# Tuning a minibinder against R.RsaI endonuclease

The starting design is a 65-residue, three-helix minibinder modelled against R.RsaI endonuclease.

Target sequence: MTTDKSKQDVLSWNVKRIATALKITPEEVRQYFTDGRRVSFVLERRLASEVLLGKITGDEGAGYDIVDKDGHKWEVRSITKDGIYFSPSYMVGSGRKFNEEGFLKKLKEVEGYIAADVESFPDVPFWMVPSMQVLRWWKSGKLGTITKVSRKTALKLLNP

Starting design: DDLMKGFYKPLEKNAPEKDKKELKKLFQKVEEAKKESKEAEDKAEDKFYRFAGKVLEELLEKLDQ

A model of the two together, with the target as the first chain:
């Protein structure tokens, strides 16, 4: 529990079962889940209930994605073809700007980030990255100027 | 866009009756937001996907019964 290092595990989905539930083909399931954003909506729920034994927070205003069983807060971020951001969700997306003070404040508020490689669906590896590790990457310049890193760089950081 | 609508249709059709209205409402908000801005679209999509995840989880659980 006190380690500074990222911990890796894998969450997996059975594509055939999803296909059965939706009454579509397994190939259609794979096609719909090639977009990492669609993977994220099923991933977040399982991280909360199965990994952290906690709950997804409310829609807006909370400022973090999951509260674990001990009351600690976590951000969930997907590693897509375009990479990953290690910043608060309100700074990510079209028309939004990075704010270093907000980023650092968030690191004090959360236990860490969960980075998940959604491109590997249906077998999605994820890493629980403590806030101190994110801070060390930031201070050493490994997160660029806005905390965005490429998928290749992210995977290297997560598997030193 | 077309893939999102293609995913929405089977999800809404097979969803528990209690969830169909909310799924339709949230998807309609995505379609409306596309006409406004990318930021509006992203926000509406997040809300739709979070509810869609809940519905898919319910459907998978039903298969286990």
């Amino acid at each position: 529990m006190t380690t500074d290092k990222s911990k890796q595990d894998v969450l997996s989905w059975n594509v055939k079962r999803i296909a059965t539930a939706l009454k579509i083909t397994p190939e259609e399931v794979r096609q719909y889940f090639t977009d990492g954003r669609r993977v994220s909506f099923v991933l977040e729920r399982r991280l909360a209930s199965e990994v952290l034994l906690g709950k997804i927070t409310g829609d807006e205003g909370a400022g973090y994605d999951i509260v674990d069983k001990d009351g600690h807060k976590w951000e969930v971020r997907s590693i897509t073809k375009d990479g990953i951001y290690f910043s608060p969700s309100y700074m990510v997306g079209s028309g939004r700007k990075f704010n270093e003070e907000g980023f650092l404040k968030k690191l004090k508020e959360v236990e860490g980030y969960i980075a998940a490689d959604v491109e590997s669906f249906p077998d999605v590896p994820f890493w629980m990255v403590p806030s101190m590790q994110v801070l060390r990457w930031w201070k050493s310049g490994k997160l660029g100027t806005i905390t965005k890193v490429s998928r290749k760089t992210a995977l290297k950081l997560l598997n030193p | 866009d077309d893939l999102m609508k293609g995913f929405y249709k089977p999800l809404e059709k097979n969803a528990p009756e209690k969830d169909k209205k909310e799924l339709k409402k949230l998807f309609q908000k995505v379609e409306e937001a596309k006409k406004e801005s990318k930021e509006a679209e992203d926000k509406a999509e997040d809300k739709f996907y979070r509810f869609a995840g809940k519905v898919l989880e319910e459907l998978l659980e039903k298969l286990d019964q």

The binder's first and third helices form the interface. Helix 1 lies along the target's Leu22, Ile24 and Tyr32. Helix 3 runs past the target's Arg37, Phe41 and Arg45 and ends near Arg17, pairing acidic side chains with these arginines.

Every structure here, and every gain, loss or neutral effect, is a computational estimate rather than a measurement. Each variant is built on the best design so far and compared with it.

## 1. Asp46Glu

Asp46Glu is a far poorer predicted binder. The aspartate in helix 3 forms a salt bridge with the target's Arg37, whereas glutamate rests against Phe41. The binder's Asp42 and Glu45 also lose contacts with Arg37. The charge is unchanged, so the extra methylene probably misplaces the carboxylate.

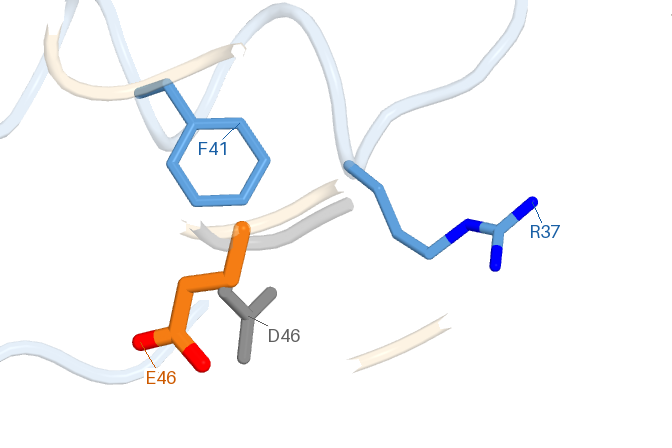
Asp46Glu beside the target's Arg37 and Phe41, with the old side chain gray, the new one orange and target residues blue. Here and below, any dashes link polar atoms that lie close in one sampled model; the text goes by what most predictions agree on, which may be fewer bonds.

## 2. Glu39Gln + Leu63Asn

This pair ranks far lower. In helix 3, Glu39 only grazes the target's Ser94 and Arg96, while Leu63 lies against Arg17, Thr20 and Ala21. The variant cannot be placed reliably. Losing leucine's nonpolar surface is a plausible cause, but neither change is tested alone.

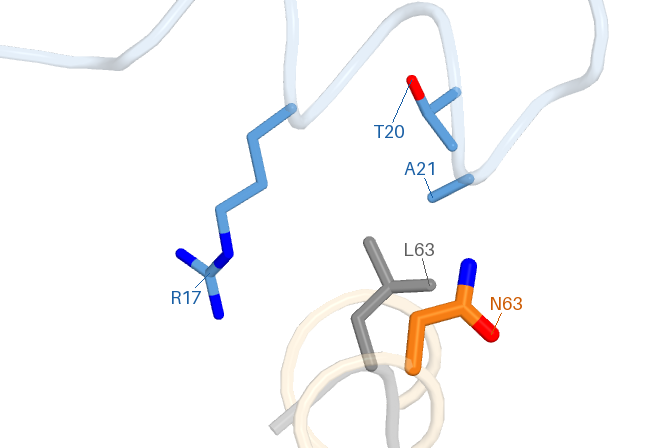
Leu63Asn with the target's Arg17, Thr20 and Ala21.

## 3. Leu59Val

Leu59Val is expected to be a weaker binder. The leucine brushes the target's Ala21 and Leu22, and valine settles against Ala21. These contacts do not explain the decline, though valine's lower helix propensity may contribute.

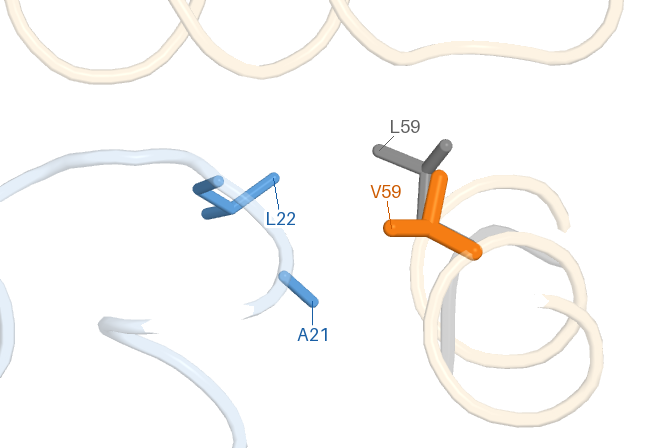
Leu59Val near the target's Ala21 and Leu22.

## 4. Phe7Met + Lys38Arg

Together, these changes are predicted to be very damaging. Phe7 in helix 1 meets the target's Tyr32, and Lys38 in helix 3 touches the target's Ser94. The variant's binding geometry is uncertain, so neither the lost ring nor the bulkier charged group can be singled out.

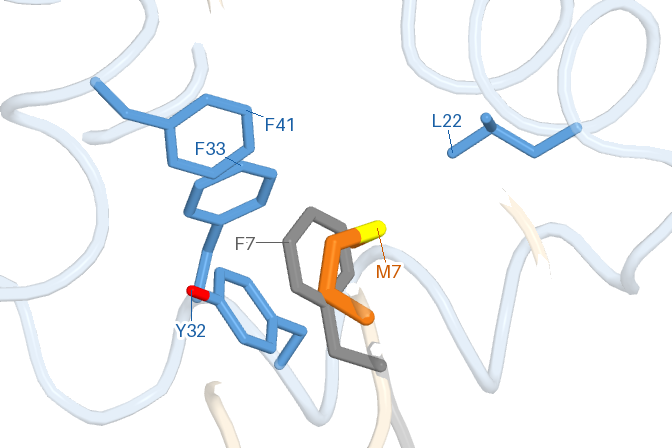
Phe7Met among the target's Leu22, Tyr32, Phe33 and Phe41.

## 5. Asp46Asn

Asp46Asn ranks far lower. Asparagine keeps roughly the shape of aspartate but lacks the charge for a salt bridge with the target's Arg37, and no dependable complex emerges. Taken with variant 1, this suggests that both charge and length matter.

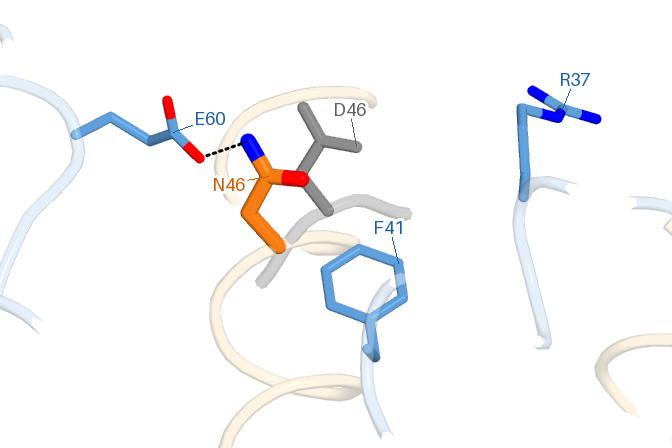
Asp46Asn with the target's Arg37, Phe41 and Glu60.

## 6. Arg50Tyr + Asp64Trp

The double change gives a much poorer predicted binder. Tyr50 keeps the contact with the target's Ile56 but loses arginine's salt bridges to Glu44 and Asp65. Trp64 leans on the target's Arg17 where aspartate paired with its charge.

The binder's Leu56 gains the target's Phe33, but Gly6 loses its hydrogen bond to Tyr32, and Asp42 and Glu45 lose contacts with Arg37. Aromatic surface seems a poor trade for these charge pairs, although each change's share is unknown.

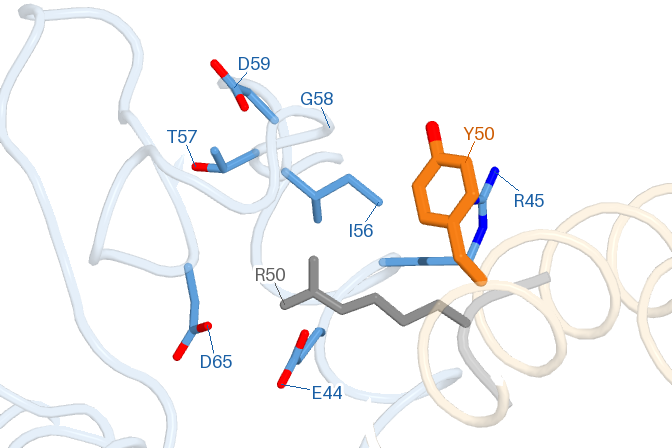
Arg50Tyr with nearby target residues, including Glu44, Ile56 and Asp65.

## 7. Lys38Asn

Lys38Asn is expected to be a far weaker binder. The long, charged lysine reaches the target's Ser94, and with the short, neutral amide the binder has no well-defined placement. That one contact hardly explains so large an effect.

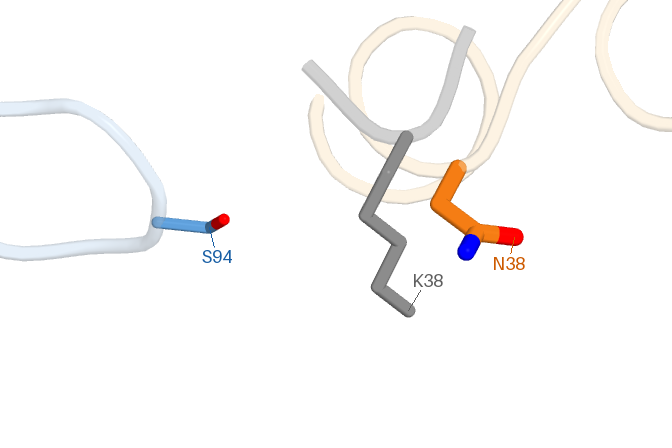
Lys38Asn near the target's Ser94.

## 8. Phe7Trp + Asn14Asp

This variant ranks much lower. In helix 1, Phe7 touches the target's Tyr32, while Asn14 lies against Leu22 and Lys23 and hydrogen-bonds to the Leu22 backbone. The new arrangement is unresolved. Tryptophan may be too large, or aspartate may be a poor partner for the backbone.

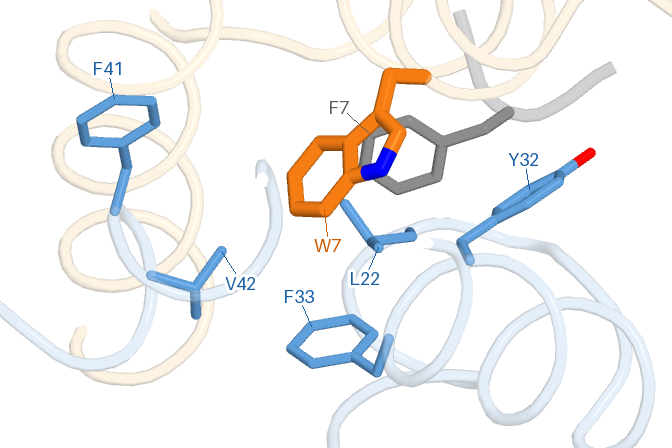
Phe7Trp among the target's Leu22, Tyr32, Phe33, Phe41 and Val42.

## 9. Asp64Gly

Asp64Gly is predicted to be highly damaging. Glycine removes the carboxylate that pairs with the target's Arg17, and the complex is no longer modelled convincingly. The salt bridge may anchor the tip of helix 3, and glycine could also fray that end.

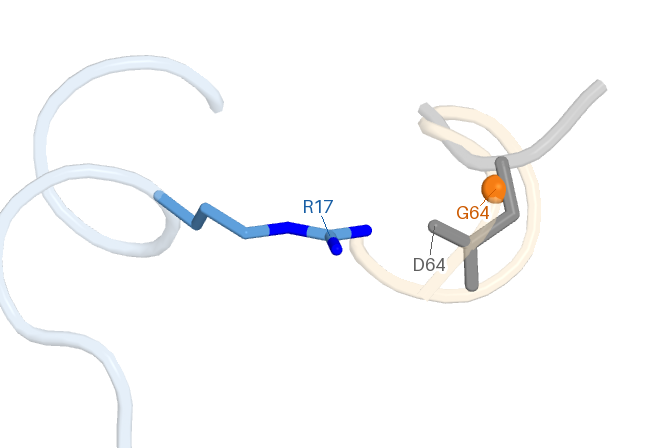
Asp64Gly beside the target's Arg17.

## 10. Gly6Ile

Gly6Ile is a better predicted binder and is carried forward. Glycine makes a backbone hydrogen bond to the target's Tyr32, whereas isoleucine has no consistent partner, and the binder's Leu3 also loses contact with Tyr32. The contacts do not explain the gain. Replacing a flexible glycine may steady helix 1.

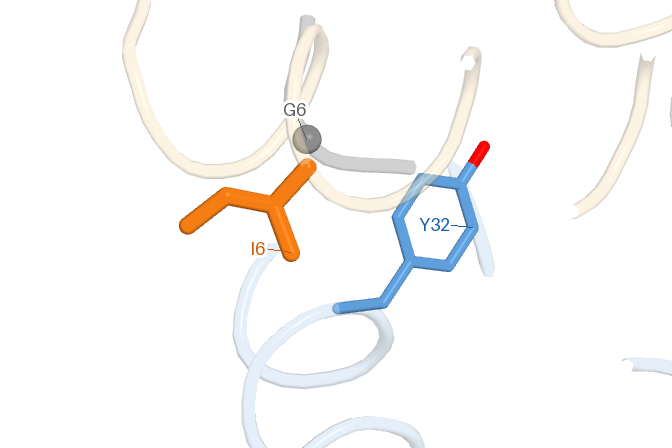
Gly6Ile near the target's Tyr32.

## 11. Leu63Phe + Asp64Glu

This pair ranks far below the best design so far. Leucine touches the target's Arg17, Thr20 and Ala21, but phenylalanine retains only Ala21. Glu64 still meets Arg17, without the salt bridge. Both larger side chains appear to fit less well, and either could be responsible.

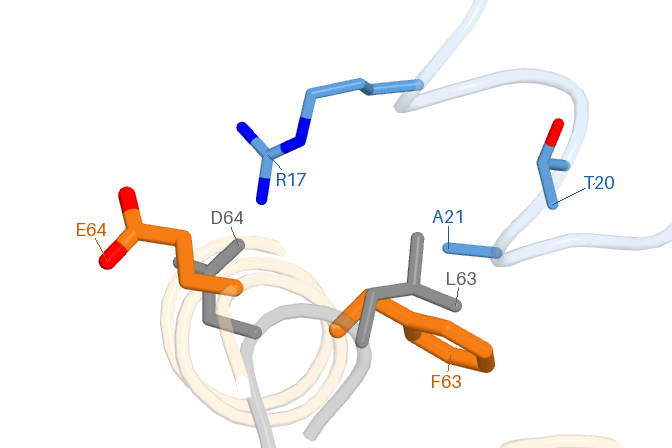
Leu63Phe + Asp64Glu with the target's Arg17, Thr20 and Ala21.

## 12. Leu60Met

With Leu60Met, the design is expected to be a weaker binder. Methionine keeps leucine's contacts with the target's Arg17 and Ile18 and adds a backbone hydrogen bond to Arg17. Elsewhere, the binder's Asp46 loses its salt bridge to Arg37, and Asn14 no longer rests on Leu22. Those losses may outweigh the local gain.

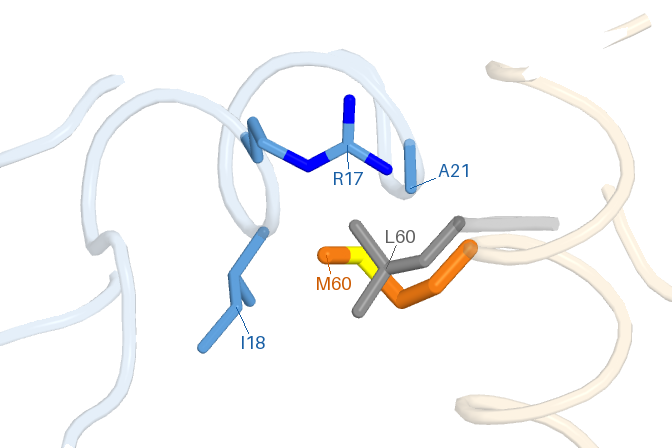
Leu60Met with the target's Arg17, Ile18 and Ala21.

## 13. Asn14Gln

Asn14Gln is predicted to be tolerated, with no clear gain, and is not kept. Glutamine still lies against the target's Leu22 and Lys23 but gives up the hydrogen bond to the Leu22 backbone. That bond appears dispensable when the other contacts remain.

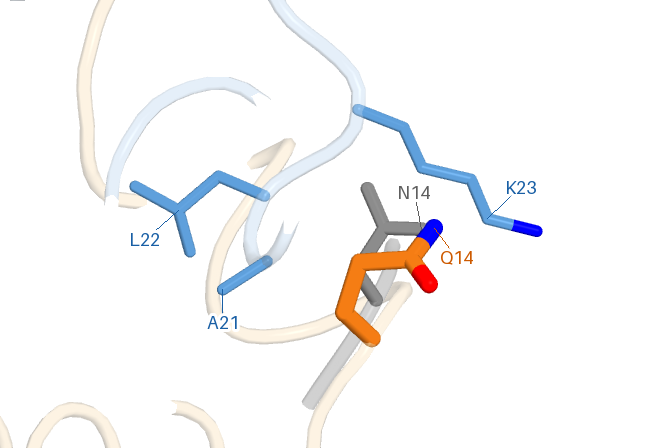
Asn14Gln beside the target's Ala21, Leu22 and Lys23.

## 14. Asp46Ser

Asp46Ser is a much poorer predicted binder. In the best design so far, the aspartate both pairs with the target's Arg37 and touches Phe41. Serine is short and neutral, and the binder's position becomes uncertain, again suggesting a need for a precisely placed carboxylate.

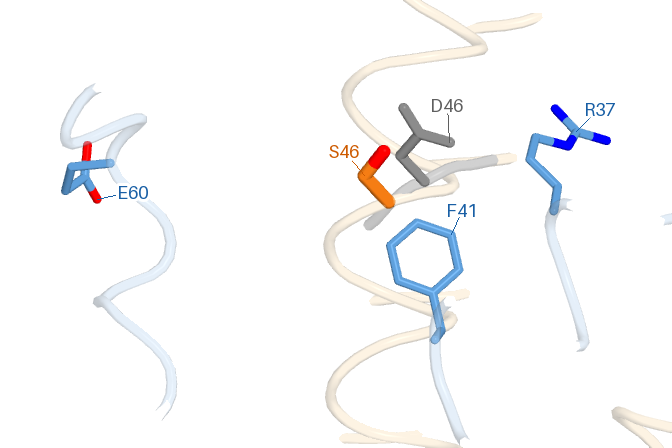
Asp46Ser with the target's Arg37, Phe41 and Glu60.

## 15. Phe7Met

Phe7Met ranks about level, so phenylalanine stays. Both side chains nestle against the target's Leu22 and Tyr32, suggesting that nonpolar bulk suffices without a ring. This casts suspicion on Lys38Arg in variant 4, although that variant lacked Ile6.

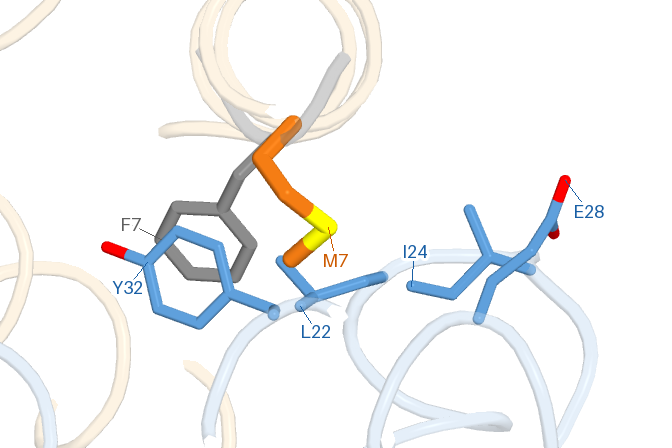
Phe7Met with the target's Leu22, Ile24, Glu28 and Tyr32.

## 16. Pro10Gly + Asp42Asn

The pair is predicted to be advantageous and joins Gly6Ile in the best design so far. Proline sits against the target's Ile24, while glycine only skims Leu22. At binder position 42, the salt bridge to the target's Arg37 gives way to hydrogen bonds, one involving backbone.

The binder's Ile6 now reaches the target's Ile24 and Glu28, and Phe7 gains Ile18. Removing proline may let helix 1 settle closer, while the binder's Glu45 and Asp46 still balance the charge of Arg37. Neither change can be credited alone.

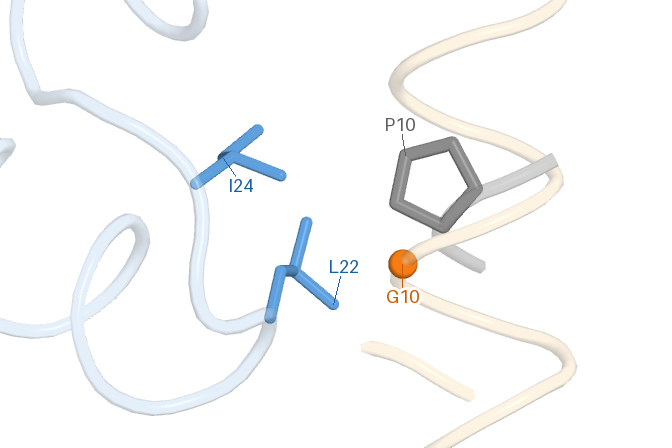
Pro10Gly near the target's Leu22 and Ile24.

## 17. Asn14Gln + Phe27Tyr

This combination is predicted to be neutral and is not adopted. Glutamine again gives up the hydrogen bond to the target's Leu22 backbone, while touching Leu22 as well as Lys23. Binder position 27, in helix 2, makes no lasting target contact with either ring.

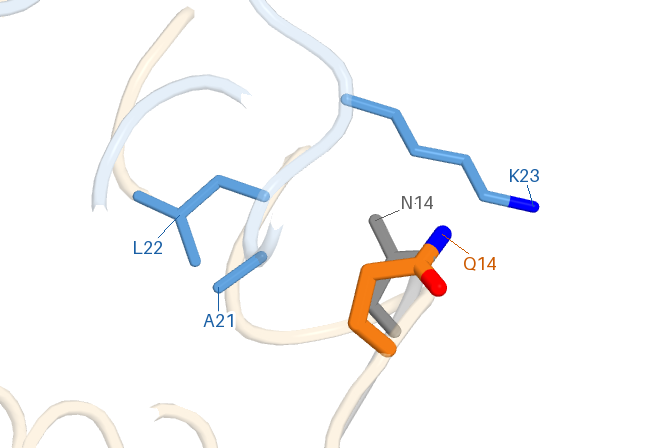
Asn14Gln with the target's Ala21, Leu22 and Lys23.

## 18. Leu11Trp

Leu11Trp is expected to be a far weaker binder. Tryptophan contacts the target's Leu22, as leucine does. However, the binder's Ile6 loses Ile24, Phe7 loses Ile18, and Asp1 loses a salt bridge to the target's Arg38. The large indole may wedge helix 1 away from the surface.

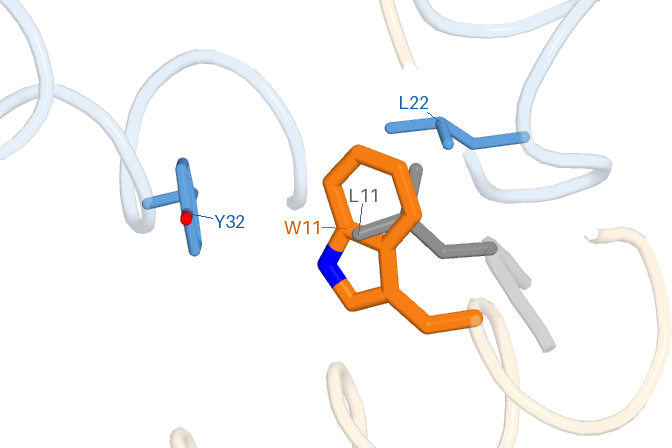
Leu11Trp beside the target's Leu22 and Tyr32.

## 19. Phe7Met + Leu56Lys

This variant ranks far lower. Phe7 now fills a patch formed by the target's Ile18, Leu22, Ile24, Tyr32 and Phe33, and Leu56 in helix 3 also covers Ile18 and Leu22. No trustworthy placement is found after the changes. Burying lysine's charge is the likelier problem, although methionine was tolerated only when position 7 had fewer partners.

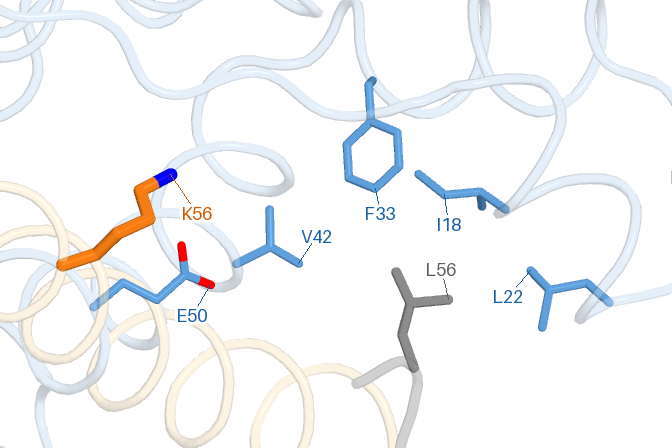
Leu56Lys, laid onto the earlier design's pose, with the target's Ile18, Leu22, Phe33, Val42 and Glu50.

## The final design

The best design overall is variant 16, carrying Gly6Ile + Pro10Gly + Asp42Asn. It is a far better predicted binder than the starting design, and its interface is modelled with confidence.

Final design: DDLMKIFYKGLEKNAPEKDKKELKKLFQKVEEAKKESKEAENKAEDKFYRFAGKVLEELLEKLDQ

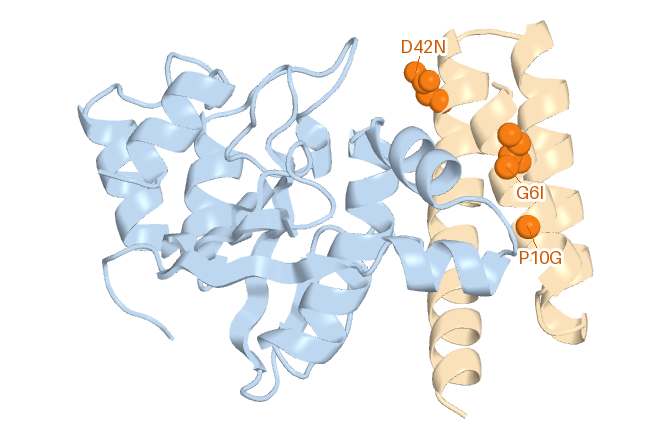
The final complex, with the target pale blue, the binder pale orange and the side chains that differ from the start as orange spheres.

## What this target wants from a binder

The predictions favor close-fitting nonpolar side chains over the target's Ile18, Leu22, Ile24 and Tyr32. The binder supplies Ile6, Phe7, Leu11 and Leu56, with leucines at 59, 60 and 63 continuing toward the target's Ala21 and Arg17. Tryptophan at 11, valine at 59 and methionine at 60 are disfavored, and a charge at 56 probably is too.

Against the target's arginines, the predictions favor well-placed carboxylates: Asp46 for Arg37 and Asp64 for Arg17. Glutamate, asparagine and serine are all poor substitutes at 46, as is glycine at 64. The binder's Glu45, Tyr49 and Glu57 also engage Arg37, Arg38 and Arg45 respectively, but are never varied. The binder's Lys38 and Arg50 seem worth keeping, although Arg50 is changed only in a pair.

There is some freedom for glutamine at binder position 14, tyrosine at 27 and, in at least one background, methionine at 7. Gly10 and Asn42 are favored as a pair. Avoid judging a change by its own contacts alone, since a local fit can come with losses elsewhere in the interface.